The surface this nanobody covers on its target, a NIPSNAP domain-containing protein from Pseudomonas, is mostly helical, with a short stretch of strand alongside. It mixes aliphatic side chains with polar and charged ones.

Target sequence: MITCHVRYVIDPYQLTEFEAYAKAWLDIVERLGGTHHGYFLPSEGASNIAYCLFSFPSLADYESYRHIALTDPQSTALVESLVQKKFIVSYERSFLRPLLP

Starting nanobody: EVQLVESGGGVVQPGGSLRLSCAASGFPSNDYIMYWYRQAAGIERELIASILDPRLIAYVDSVKGRFTISRDNSENTMYLQMNSLRAEDTGLYYCAALTIREVGGQLYYDDLYWGQGTLVTVSS

This is the structural model for those sequences.
């Protein structure tokens, strides 16, 4: 089991666009073989920093998901919107070993 | 300068076939995903097919089994073979390309480019 952690720096004028994008990815990751643990949006602290976590059985499974997502029609629509509007300023992905109860 | 130029549109009877081409130029490498979109009058354009390479192809349900996307990297050209055409397939067909790059094992999306469109009319 491997967990992908993503830290997003969001355009503070486009938080609504990011939320719609994120909500759609909740379903897409699950459909493509992952387990999505949710998006974590600003509440207190920085107003434009968000996180997400999702997991796959292995890095090989994650690689397969990334390749399928490149041509998946639903993910393509979201990426088109992202590239056009640029509501994500930057992001950083890390792969973590989960320690669960 | 990146350019995408569509060709092959025209008027065809229902049940007929057309083959569209999209010539790409000005890309520094083959690291870009290519797409076909179509737009009927008064409707937002819709994705219909996508390709990175022969193993990574996807179609929307409305064209599965009727349309075939292919790509020739030696000619920098993408094709769309459209068979069993229906009146609802009428519209402007756009080629698009999204550049990607991989840095540190992470995939990034850079720029989206559009062609000018080629008109397909399916009518008797």
């Amino acid at each position: 089991m491997i967990t992908c952690h993503v830290r997003y720096v969001i355009d503070p004028y486009q938080l609504t666009e990011f939320e719609a994008y994120a909500k759609a990815w909740l379903d897409i990751v699950e459909r493509l073989g992952g387990t999505h643990h949710g998006y974590f949006l600003p509440s207190e602290g920085a107003s434009n920093i968000a996180y997400c976590l999702f997991s796959f059985p292995s890095l090989a499974d994650y690689e397969s998901y990334r390749h399928i997502a490149l041509t998946d029609p639903q993910s393509t629509a979201l990426v088109e919107s992202l590239v056009q509007k640029k509501f994500i300023v930057s992001y950083e992905r890390s792969f973590l070993r989960p320690l669960l109860p | 300068e990146v350019q995408l130029v569509e060709s092959g549109g025209g008027v065809v009877q229902p049940g007929g076939s057309l083959r569209l081409s999209c010539a790409a130029s000005g890309f520094p490498s083959n690291d870009y995903i290519m797409y076909w979109y179509r737009q009927a009058a008064g409707i937002e354009r819709e994705l219909i097919a996508s390709i990175l390479d022969p193993r990574l192809i996807a179609y929307v349900d409305s064209v599965k089994g009727r349309f075939t996307i292919s790509r020739d990297n030696s000619e920098n050209t993408m094709y769309l073979q459209m068979n069993s055409l229906r009146a609802e397939d009428t519209g402007l067909y756009y080629c698009a390309a999204l550049t990607i790059r991989e840095v540190g094992g992470q995939l990034y999306y850079d720029d989206l480019y559009w062609g000018q469109g080629t008109l397909v009319t399916v009518s008797s």

All structures and outcomes here are computed, not measured. Residues are numbered sequentially along each chain, without an antibody scheme.

At the start, the binder's CDR1 meets target L70 and T76, and CDR2 covers H67, T71 and P73. CDR3 reaches target R66, L70, V79, E80 and V83, plus Y91 and R93 on the strand. The framework also takes part, with Y37 hydrogen bonding to target E80.

Given the swaps Y108V and D110I, predicted binding drops. In CDR3, Y108 rests against target Y91, while D110 only grazes V83 and K86. The variant cannot be placed reliably on the target. Losing the aromatic contact may matter, but the two swaps cannot be judged separately.

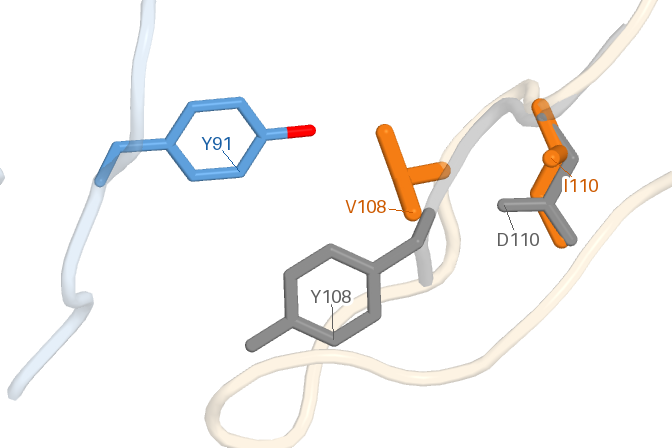
Y108V and D110I overlaid on the earlier pose near target Y91, with old side chains gray, new ones orange and target residues blue. Only one of the repeated predictions is pictured each time, with dashes for its possible hydrogen bonds; a bond that most other predictions lack is treated as absent in the text.

Seemingly, the D111E variant's modelled affinity is the same as that of the best design so far. This CDR3 residue skims target V83, and the longer glutamate adds only a glancing approach to K86, probably too little to matter. The starting design stays.

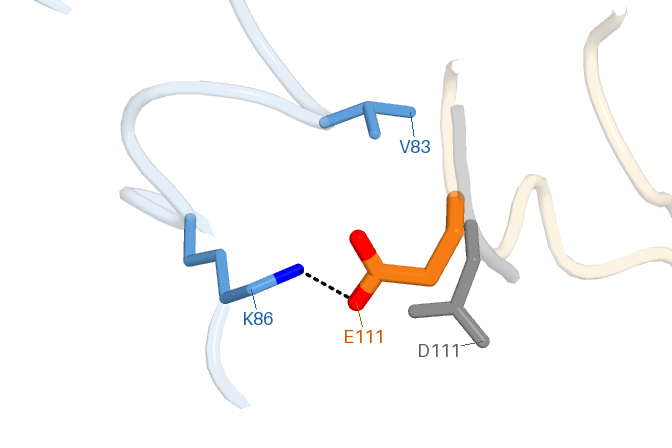
D111E beside target V83 and K86.

The model suggests that Y109M leaves affinity lower than before. The CDR3 tyrosine lies against target L70 and V79, and with methionine no dependable pose emerges. A flexible chain may be a poor substitute for a broad, rigid ring on these hydrophobic residues.

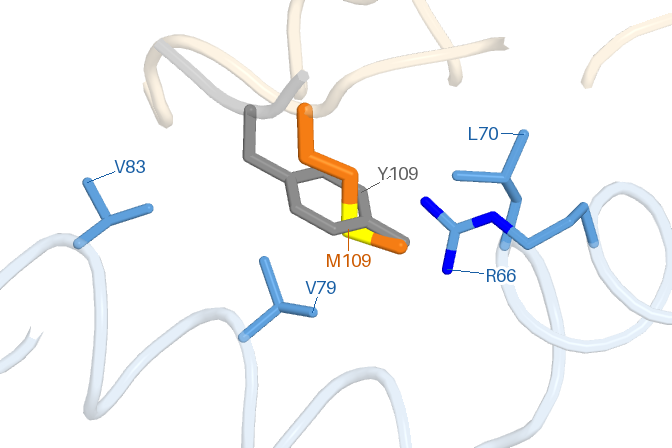
Y109M with target R66, L70, V79 and V83.

Let's talk about L98Q. It doesn't change predicted binding. Leucine in CDR3 contacts target V83, whereas the polar glutamine finds no lasting partner and the binder sits differently. The new arrangement may offset the lost contact, but the swap is not kept.

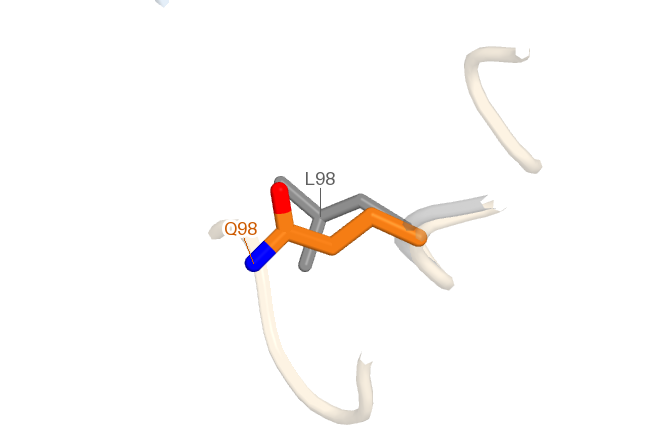
L98Q, with the old binder overlaid on the new pose and no target residue near enough to draw.

The variant with S50W and A58R is expected to bind on par with the best design so far. In CDR2, S50 hydrogen bonds to the backbone of target T71, and A58 touches T71 and P73. Tryptophan still meets T71 but loses the bond, and arginine has no consistent contact. The pose changes too, so the tie does not show that the original arrangement has room for these large residues. Neither is kept.

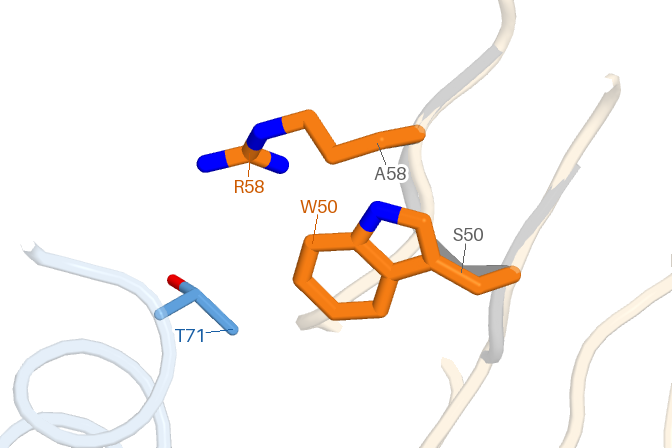
S50W and A58R near target T71, with the old binder overlaid on the new pose.

With A58I and L107M, predicted binding drops sharply. Beforehand, A58 sits against target T71 and P73, while L107 in CDR3 contacts R66 and L70 and hydrogen bonds to R66 through its own backbone. The variant has no trustworthy pose. Crowding by the branched isoleucine and a disturbed CDR3 fit are both possible causes.

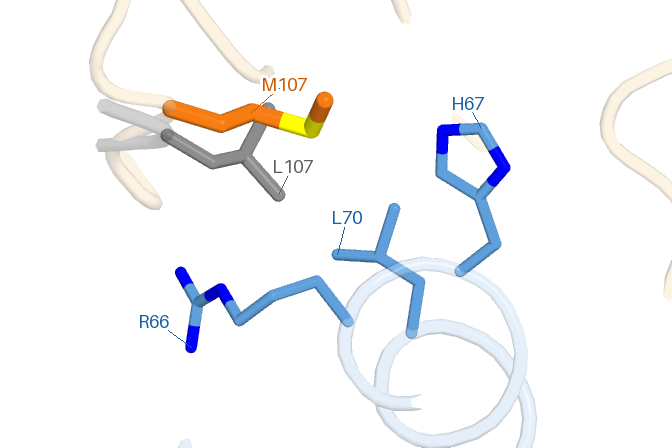
L107M with target R66, H67 and L70.

The L56Y variant's computed affinity appears higher than that of the best design so far. Leucine in CDR2 reaches only target H67, while tyrosine spans H67 and I68, and this wider coverage of the helix plausibly explains the gain. In CDR3, L107 gains a backbone hydrogen bond to target Y91 but leaves L70, and Y108 comes off Y91. L56Y is carried forward.

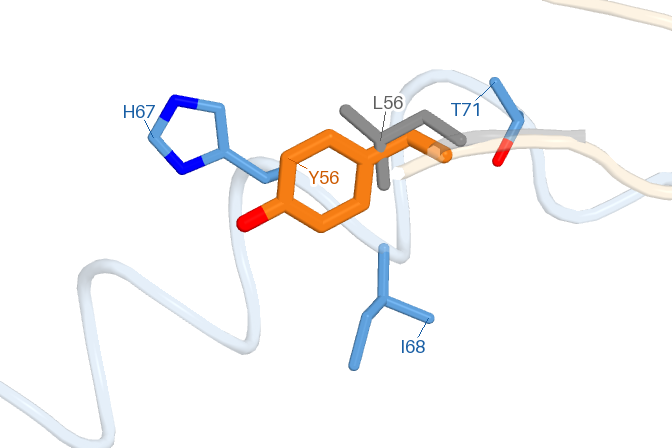
L56Y with target H67, I68 and T71.

According to the model, I33L with Y109G leaves affinity lower than before. Residue 33 in CDR1 touches target L70 either way, but glycine gives up the ring's contacts with L70 and V79. The pose shifts, bringing binder L52 onto target H67. Losing the ring is a likely cost, as with Y109M, though I33L may contribute.

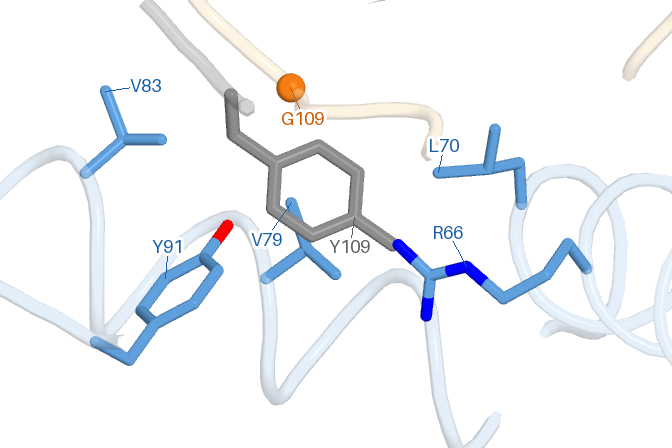
Y109G with target R66, L70, V79, V83 and Y91.

Consider Y56F together with D111E. The pair doesn't change predicted binding. Phenylalanine still covers target H67 and I68, and E111 again just brushes V83 and K86. Binder Y35 gains a hydrogen bond to the backbone of target L70, and Y108 returns to Y91. Since D111E was neutral alone, the ring at 56 seems to matter more than its hydroxyl. Neither swap is kept.

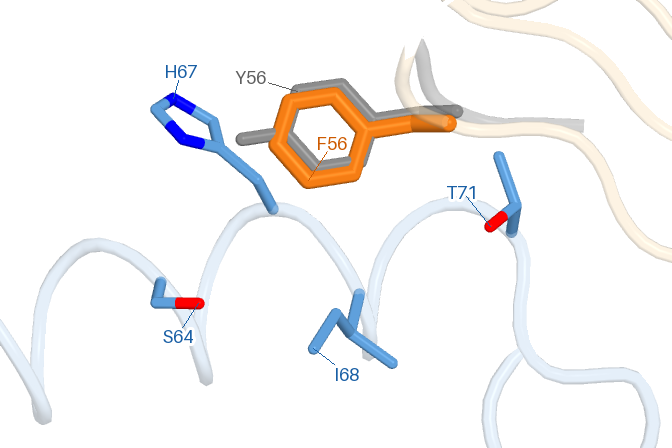
Y56F with target S64, H67, I68 and T71.

The variant with L52Y and A58I is expected to bind far more weakly than the best design so far. In CDR2, L52 lies at the fringe of target H67, L70 and T71, and A58 contacts T71. With both enlarged, the model settles on no reliable placement. A58I has now appeared in two steep losses, which makes it suspect, but it has not been tested alone.

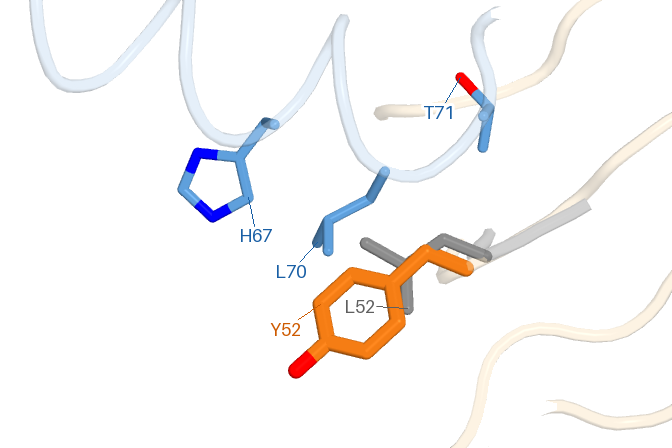
L52Y with target H67, L70 and T71.

Given Y109F, predicted binding stays level. Phenylalanine preserves the contacts with target L70 and V79, suggesting that the hydroxyl is dispensable. Elsewhere, binder E102 gains a salt bridge to target R66, while L107 stops resting on R66 and Q106 loses a hydrogen bond to the backbone of target R93. Tyrosine is retained.

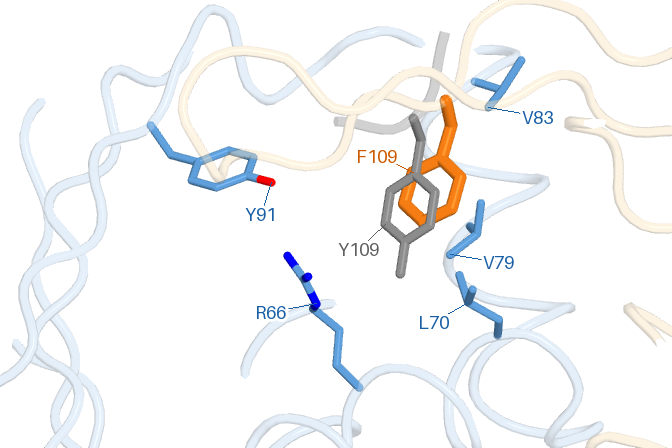
Y109F with target R66, L70, V79, V83 and Y91.

Seemingly, the I33M variant's modelled affinity is lower than that of the best design so far. Methionine still touches target L70. Binder Y35 gains a hydrogen bond to the L70 backbone, and L98 and Y108 meet target V79 and Y91, respectively. However, the framework loses Y37's hydrogen bond to target E80 and V60's contact with P73. The longer side chain may unsettle how the framework sits.

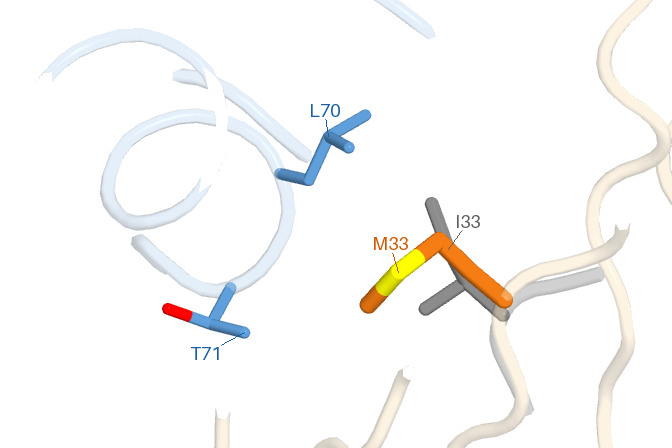
I33M with target L70 and T71.

The model suggests that D110E leaves affinity where it was. Aspartate grazes target V83 and K86, and glutamate grazes only V83. Lengthening an acidic side chain apparently offers little beside a valine, and the swap is not kept.

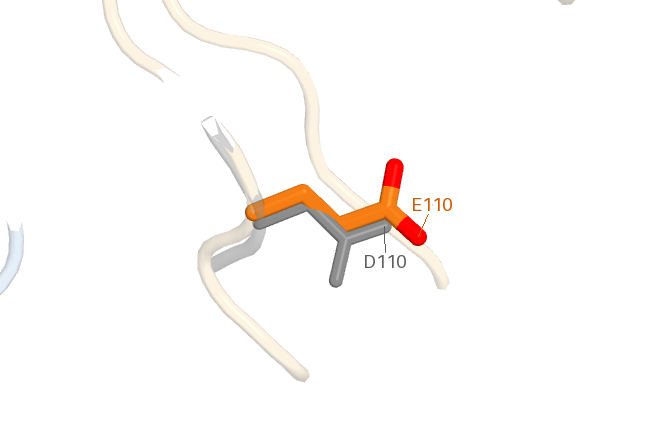
D110E, with no target residue near enough to draw.

Let's talk about Y56Q. It hurts predicted binding. Glutamine stays against target H67 and hydrogen bonds to its backbone, but no longer reaches I68. Binder L107 regains target L70. These additions apparently cannot replace a ring across both helix residues, which fits the results for leucine and phenylalanine at 56.

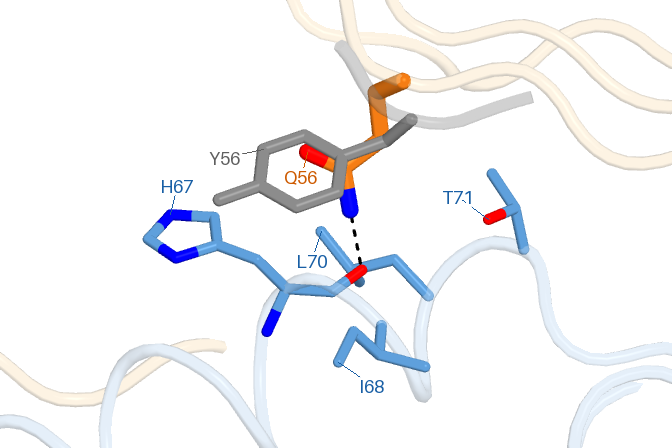
Y56Q with target H67, I68, L70 and T71.

The variant with I33V and D110G is expected to bind far more strongly than the best design so far. Local contacts explain little: V33 still touches target L70, and G110 only skims V83. Elsewhere, binder Y35 hydrogen bonds to the L70 backbone, L52 meets target H67, and L107 trades its backbone bond to Y91 for contact with L70. A smaller residue at 33 may let the loops settle closer, and glycine may relax CDR3 or remove an unhelpful charge. The credit cannot be divided, and both swaps are carried forward.

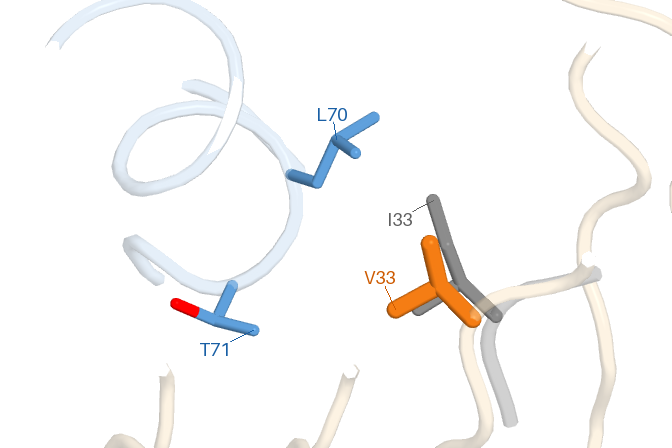
I33V with target L70 and T71.

Given G110L, predicted binding rises. Where glycine hardly reaches target V83, leucine nestles against V79, L82 and V83, and covering this hydrophobic patch probably drives the gain. The pose shifts: binder L98 meets target V79, and E102 contacts and hydrogen bonds to Y91. Meanwhile, binder I100 and L107 leave target L70, and Q106 leaves R93. The swap is kept.

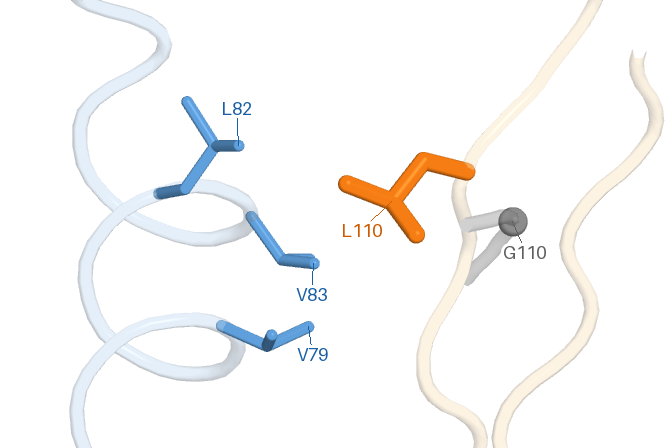
G110L with target V79, L82 and V83.

The best design overall carries I33V, L56Y and D110L relative to the start. It ranks far above the start in predicted binding, and its interface is modelled with confidence.

Final sequence: EVQLVESGGGVVQPGGSLRLSCAASGFPSNDYVMYWYRQAAGIERELIASILDPRYIAYVDSVKGRFTISRDNSENTMYLQMNSLRAEDTGLYYCAALTIREVGGQLYYLDLYWGQGTLVTVSS

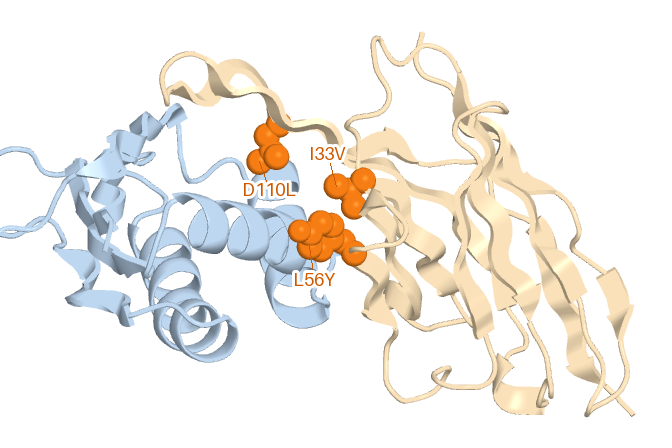
The whole final complex, with the target pale blue, the binder pale orange and side chains that differ from the start as orange spheres.

The predictions favor a binder that covers the target's helices with well-sized, largely nonpolar side chains. Binder position 56 does best with an aromatic ring across target H67 and I68, and position 110 with leucine on V79, L82 and V83. Isoleucine at 110 appears only in a losing pair, so other hydrophobic residues there remain uncertain. At 33, facing target L70, compact valine belongs to the best combination, though its own contribution is not isolated. Position 109 favors tyrosine or phenylalanine where tested, although it is not among the final pose's steady contacts.

Around these positions, binder Y35 and S50 hydrogen bond to the target backbone at L70 and T71, and Y37, L112 and W114 gather around target E80. Binder E102 forms salt bridges with target R66 and R93, while G105 and L107 pair backbone to backbone with the strand at R93 and Y91. These look worth preserving, though no single swap tests them.

The predictions argue against methionine at 33, giving up the ring at 56 or 109, and A58I combined with either L52Y or L107M. They show no benefit from lengthening the acidic side chains at 110 or 111.